How can a protein grip a surface where greasy side chains lie among acidic ones? Covering the nonpolar groups is favorable, but burying a carboxylate without a partner is costly. That is the problem posed by this site on an MmcQ/YjbR family DNA-binding protein from the Terrabacteria group. The binder is a nanobody, numbered sequentially along its chain, as is the target. All structures and rankings here are computed, and none has been checked by experiment.

Target sequence: MSPSDRPSSPAVWARLRAICEALPGTTHKISHGELAWSVGEGRKARQFATTWDHHHDDRNGVLFAAPPGAQEQLVAGTPDHYFRPPYYGVRGWVGMYLDVADVDWDVVELHLGDAHQHTRG

Starting nanobody: EVQLQASGGGFVQPGGSLRLSCAASGANLIFYISGWFRQAPGKEREFVSAIMGLVEERHYYADSVKGRFTISRDNSKNTVYLQMNSLRAEDTATYYCAWKGLGGSRGDYEYWGQGTQVTVSS

Predicted structure:
């Protein structure tokens, strides 16, 4: 089964954007083909989430900032759904796959809301 | 291994209150969705309430219990609570607590406690 057979539809991306862009003070930009969301504007913007649309592993999802300890617990507890992303992972960020059947959008909203709040301080 | 123990059921008159507890061992509750379900004799098990959150809590309720039941948790005791107020005869059921991981797909709850009986009768 090729990775292109996994459910990663425009509807998934649209819903992810709707969640992130409803969070107060959120801005976005496109960087290297990925949509990135930040708290604040300009040079004061602090990133809290970005899309993971990588051809290397042919998986699709979202990366998000997480509080200390969450990366280890989520990846160890539910490794089919969470991963430690390169680069971002050093800072404790978590990757979550969204190319799965029947995405649990309540869980996605939870993580993105927490990432936003964690990043605001 | 995750183990859940529900308690706090009992016999109460209509309009009364009970507080159910679900004590857990083997995992940290903040990395799970914790739910309450109930089953009356001859009926299917139904969702009552759920709580989740790593930082901020989110609370979910079935329409039939909104405004009367409050779900909460004490992370230091690894325990989830269901405060049941304004109890009615139709709330009579065996109540079960259950956990599932914070996964990316909807799925069935994975860990279930033994039930605790709630009986509302005059």
């Amino acid at each position: 089964m090729s990775p292109s057979d996994r459910p990663s539809s425009p509807a998934v991306w649209a819903r992810l954007r709707a969640i992130c862009e409803a969070l107060p003070g959120t801005t976005h930009k496109i960087s290297h083909g990925e949509l990135a969301w930040s708290v604040g504007e300009g040079r004061k913007a602090r990133q809290f989430a970005t899309t993971w649309d990588h051809h290397h592993d042919d998986r699709n999802g979202v990366l998000f900032a997480a509080p200390p300890g969450a990366q280890e617990q989520l990846v160890a507890g539910t490794p089919d759904h969470y991963f430690r992303p390169p680069y971002y992972g050093v800072r404790g960020w978590v990757g979550m796959y969204l190319d799965v059947a029947d995405v649990d959008w309540d869980v996605v909203e939870l993580h993105l809301g927490d990432a936003h709040q964690h990043t605001r301080g | 291994e995750v183990q859940l123990q529900a308690s706090g059921g009992g016999f109460v008159q209509p309009g009364g209150s009970l507080r159910l507890s679900c004590a857990a061992s083997g995992a940290n509750l903040i990395f799970y969705i914790s739910g309450w379900f109930r089953q009356a004799p001859g009926k299917e098990r139904e969702f009552v309430s759920a709580i989740m959150g790593l930082v901020e809590e989110r609370h979910y309720y079935a329409d039939s219990v909104k405004g009367r039941f409050t779900i909460s948790r004490d992370n230091s005791k690894n325990t989830v609570y269901l405060q049941m107020n304004s109890l009615r005869a139709e709330d009579t059921a065996t109540y079960y607590c259950a956990w599932k991981g914070l996964g990316g797909s909807r799925g069935d709850y994975e860990y279930w406690g033994q039930g605790t009986q709630v009986t509302v009768s005059s």

Initially, the binder's CDR1 touches target Q73, its CDR2 lies along the helix bearing L110, D114 and Q117, and its CDR3 reaches from L74 to the acidic loop around D102 and D104. Each trial is compared with the baseline, the best design up to that point.

## Trial 1

What happens when F31N, R58I and S105D alter all three binder loops?

Prediction: The variant ranks lower. Binder N31 hydrogen-bonds to target Q73, where phenylalanine rested. I58 touches target P67, L110 and D114 but lacks arginine's salt bridge to E109, and D105 gives up serine's hydrogen bond to the A101 backbone. The whole binder also shifts, so blame is hard to place.

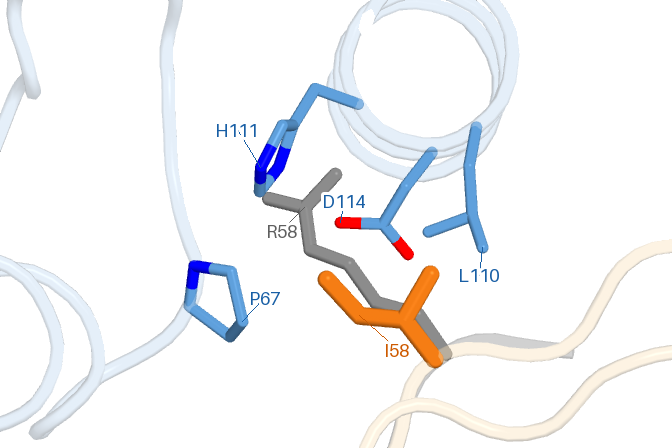
R58I near target P67, L110 and D114, with the old binder overlaid on the new pose, the old side chain gray, the new orange and the target blue. The close-ups each come from a single predicted structure, whose polar contacts are dashed; the description keeps to bonds found in a majority of the models.

## Trial 2

How do the polar replacements F31Q, M52K and S105N fare?

Prediction: They rank far lower, with no reliable binding pose. Binder M52 lay against target D106, V107 and L110. A charge beside the latter two may be costly, but this change is not tested alone.

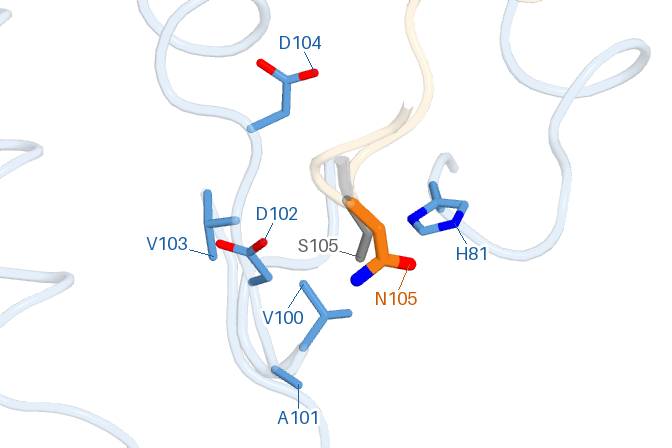
S105N beside target H81, V100 and A101.

## Trial 3

What does R106Y do in CDR3?

Prediction: The design ranks far lower, and its placement becomes uncertain. The binder's arginine formed salt bridges with target D104 and D106. Tyrosine is neutral, which suggests that this acidic loop needs a positive partner.

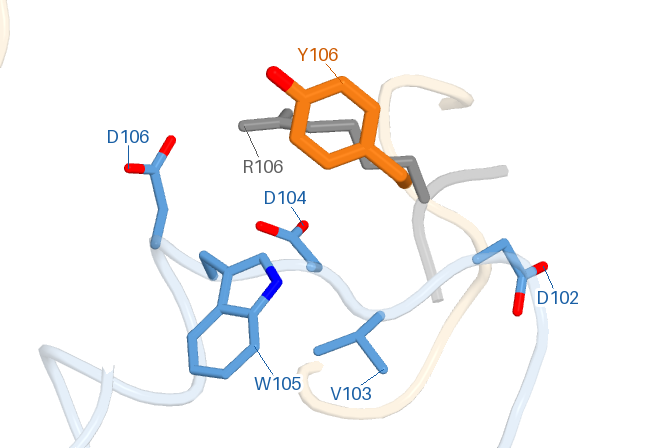
R106Y near target D102, D104 and D106.

## Trial 4

What follows from removing a CDR2 side chain with E56G?

Prediction: The ranking is about level, so the baseline stays. Glutamate's hydrogen bond to target Q117 disappears, while binder V55 reaches Q117 and the L54 backbone bonds to target D114. The glutamate appears dispensable.

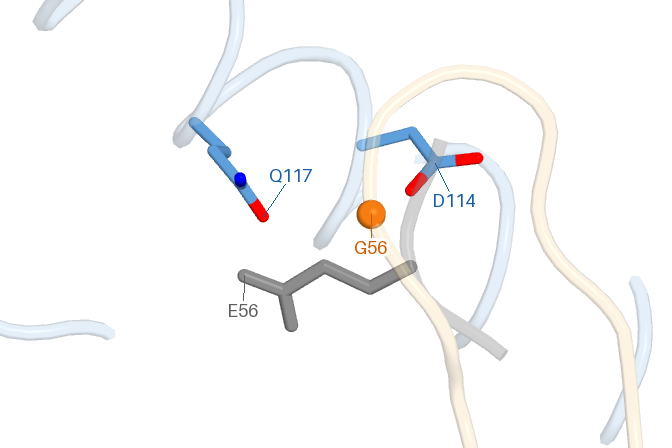
E56G beside target D114 and Q117.

## Trial 5

What comes of combining F31T, M52W and G104N?

Prediction: This combination ranks far lower and yields no trustworthy complex. Tryptophan may crowd target L110, or asparagine may disturb the backbone bonds from binder G104 to target H81 and D104. The causes cannot be separated.

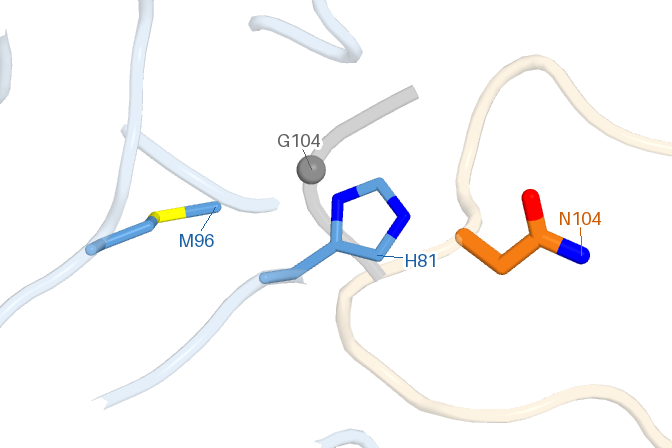
G104N near target H81 and M96, with the variant overlaid on the earlier pose.

## Trial 6

What if G104I alone adds a branched side chain to CDR3?

Prediction: It ranks far higher and becomes the baseline. Binder I104 keeps glycine's backbone bonds to target H81 and D104, and now nestles among H81, Y82, M96 and V100. Filling this largely nonpolar pocket probably explains the gain, which comes even as binder R106 loses its salt bridge to target D106.

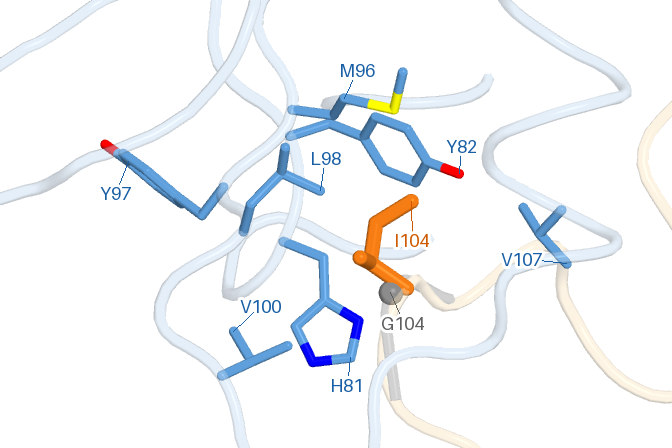
G104I among target H81, Y82, M96 and V100.

## Trial 7

How does the neighboring position respond to S105P?

Prediction: The variant ranks far lower. Proline touches target D102 but cannot donate serine's hydrogen bond to the A101 backbone. Binder I104 also loses touch with target V100, so the rigid ring may distort the loop.

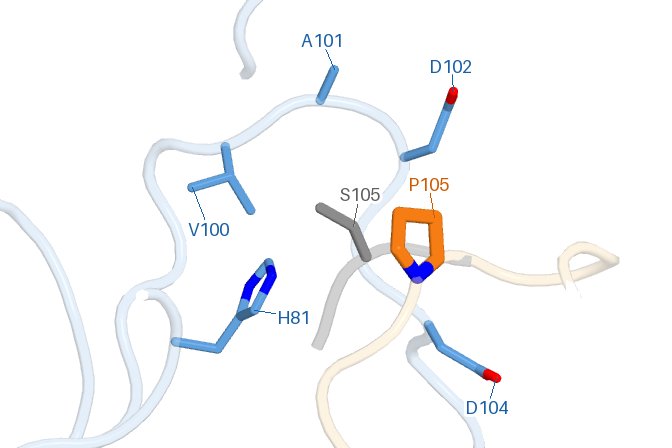
S105P beside target V100, A101 and D102.

## Trial 8

Does enlarging a CDR1 residue through I33F matter?

Prediction: The rank hardly moves, and the change is not kept. Phenylalanine leans on target V107, which isoleucine only grazed, but binder M52 loses V107 and D106. Contacts seem to be traded with little net effect.

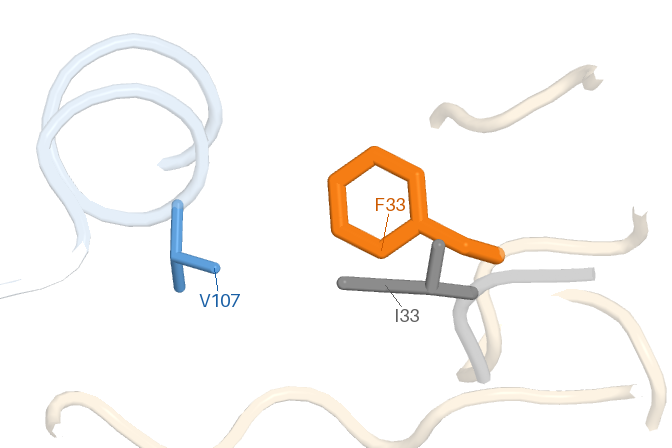
I33F beside target V107.

## Trial 9

What is the effect of G53D, G103T and I104W together?

Prediction: The design ranks far lower, without a credible pose. Tryptophan may overfill the pocket by target H81 and Y82, while binder D53 could bring a negative charge near target D114. Either is plausible, and neither is isolated.

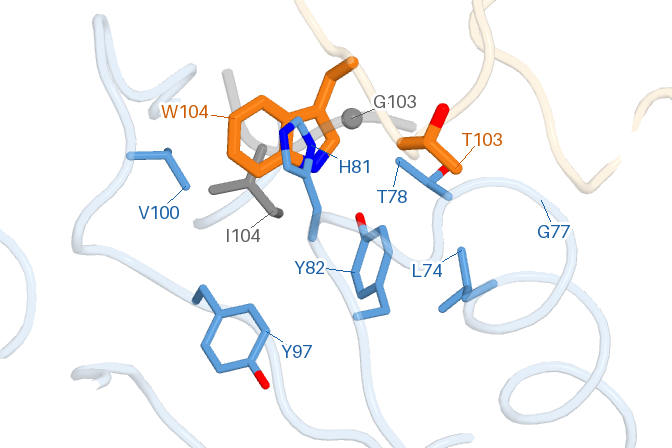
I104W and G103T near target T78, H81 and Y82, with the variant overlaid on the earlier pose.

## Trial 10

What does shortening a CDR2 side chain with M52A do?

Prediction: The result ranks higher and is carried forward. Alanine gives up methionine's contacts with target D106 and V107 and merely brushes L110. Elsewhere, binder V55 meets target H118, and binder K100 forms a salt bridge with target D104. Less bulk may let the surrounding loops settle better.

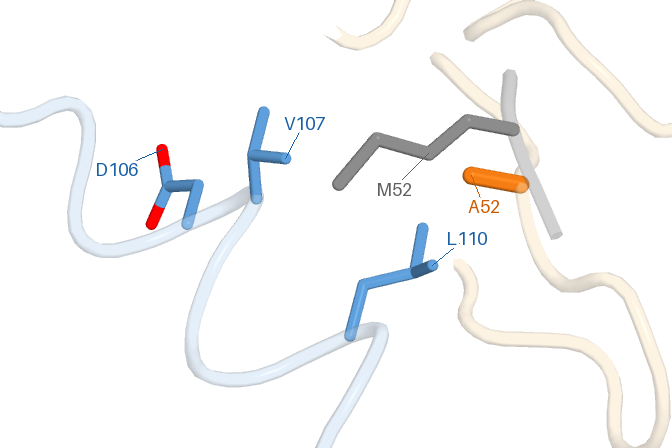
M52A near target D106, V107 and L110.

## Trial 11

Where do A52E, R58Y and K100R leave the design?

Prediction: It ranks far lower, and no dependable pose emerges. Binder E52 would place an acid beside target L110, on an already acidic surface, and Y58 removes a positive charge nearby. Arginine keeps the charge that K100 offered target D104, though any of these changes could contribute.

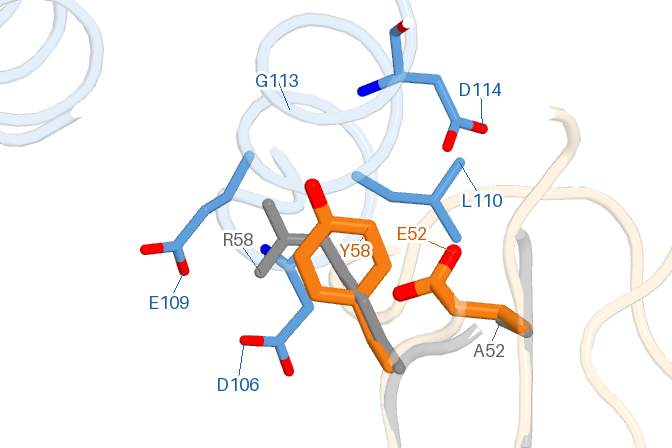
R58Y and A52E near target D106, E109 and L110, with the variant overlaid on the earlier pose.

## Trial 12

How does the interface take L54F, V55L and L102S?

Prediction: The trio ranks far lower and cannot be placed with confidence. Binder L54 and V55 both lay against target P67, where larger replacements may not fit. Serine also removes the nonpolar cover that binder L102 gave target L74.

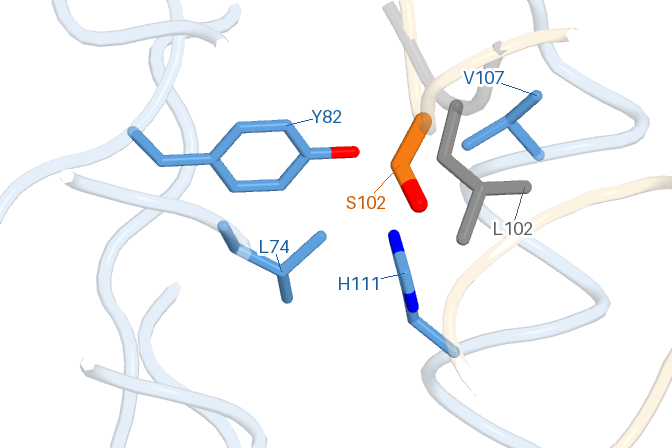
L102S near target L74, Y82 and V107.

## Trial 13

What results from E56L, G103A and R106K?

Prediction: This set ranks higher, and all three changes enter the baseline. Binder L56 retains the contacts with target D114 and Q117 while removing a negative charge, and A103 remains only lightly engaged. Binder K106 pairs with target D102, where arginine paired with D104, and binder R58 gains a salt bridge to target D114. Better charge matching may help, but no single change can claim the credit.

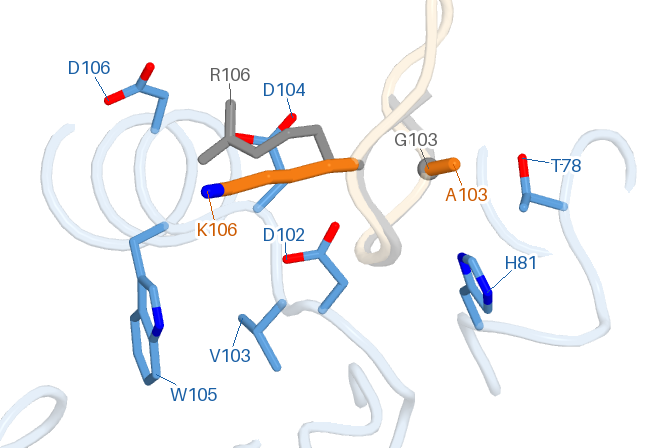
R106K and G103A near target H81, D102 and D104.

## Trial 14

What happens in CDR1 with F31V?

Prediction: The smaller residue ranks lower. Phenylalanine spanned target A70 and Q73, whereas valine touches Q73 and L74. Binder L54 takes up A70, but the broad ring probably covers this helix better.

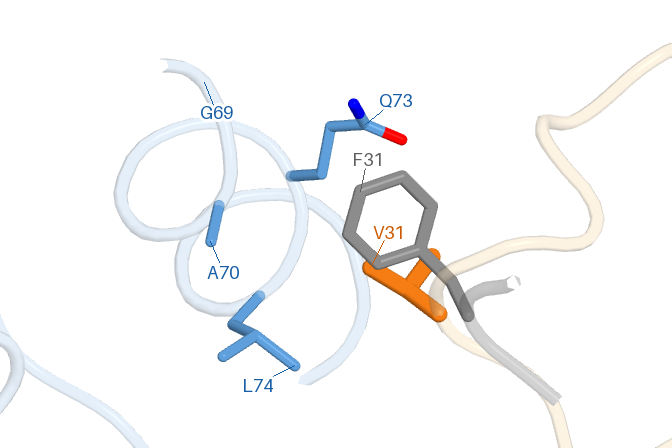
F31V beside target A70, Q73 and L74.

## Trial 15

How do R58N, S105G and K106R compare with the baseline?

Prediction: Together they rank lower. Binder N58 loses arginine's salt bridge to target D114 and its hydrogen bonds to the E109 and L110 backbone. G105 exchanges the bond to target A101 for one to H81. Binder R106 pairs with both target D102 and D104, so the other changes are likelier culprits.

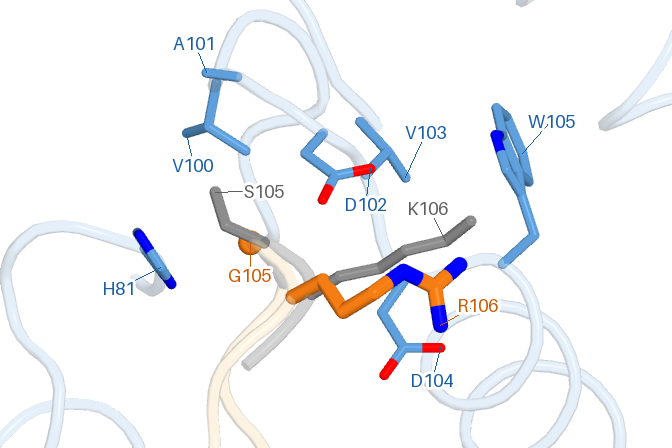
K106R and S105G near target A101, D102 and D104.

## Trial 16

What does the longer, polar side chain of V55Q bring to CDR2?

Prediction: The design ranks lower. Glutamine hydrogen-bonds to target H118 but loses valine's contacts with D114 and Q117, and the salt bridge from binder R58 to D114 disappears. The new bond apparently cannot repay the lost fit.

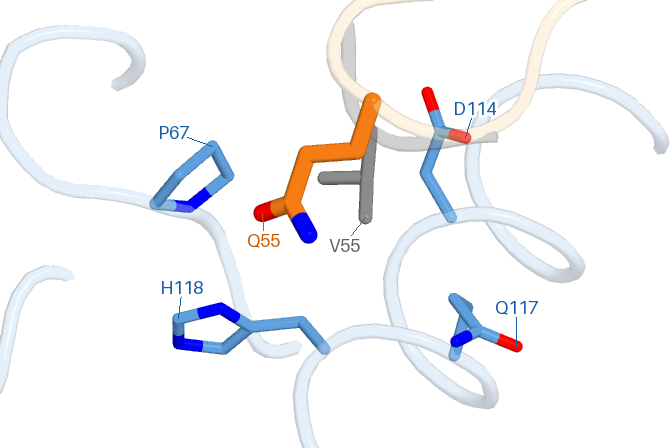
V55Q among target P67, D114, Q117 and H118.

## The resulting design

The best design comes from trial 13 and carries M52A, E56L, G103A, G104I and R106K. It ranks far higher than the start, with a confidently predicted interface.

Final nanobody: EVQLQASGGGFVQPGGSLRLSCAASGANLIFYISGWFRQAPGKEREFVSAIAGLVLERHYYADSVKGRFTISRDNSKNTVYLQMNSLRAEDTATYYCAWKGLAISKGDYEYWGQGTQVTVSS

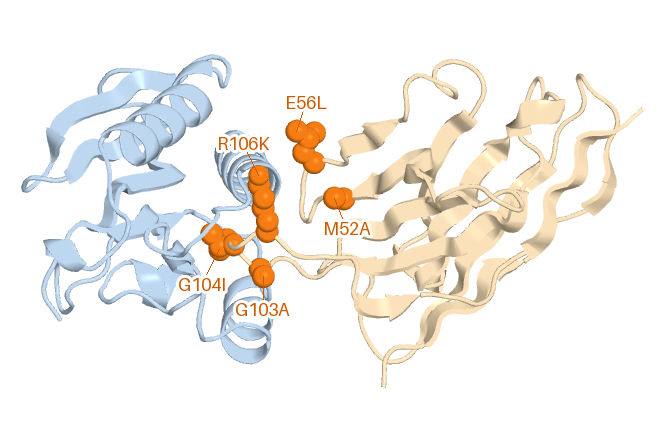
The final complex, with the target pale blue, the binder pale orange and the changed side chains as orange spheres.

## What this target wants

The predictions favor a nonpolar anchor flanked by polar partners. Isoleucine at binder position 104 fills the pocket of target H81, Y82, M96 and V100, the clearest single gain. Next to it, serine at 105 bonds to the target's A101 backbone, and lysine or arginine at 106 meets the acidic loop. Binder K100 and R58 supply further positive charge to target D104 and D114, respectively.

Elsewhere, the favored binder has a small residue at 52, an aromatic ring at 31 against target A70 and Q73, and compact valine at 55 between target P67 and H118. It also keeps L102 against target L74, while its backbone at 54 to 56 bonds to target D114.

The predictions argue against proline at binder position 105, tyrosine at 106, valine at 31 and glutamine at 55. Bulky or charged replacements at 52, tryptophan or asparagine at 104, and loss of R58 also look unfavorable, although these appear only alongside other changes.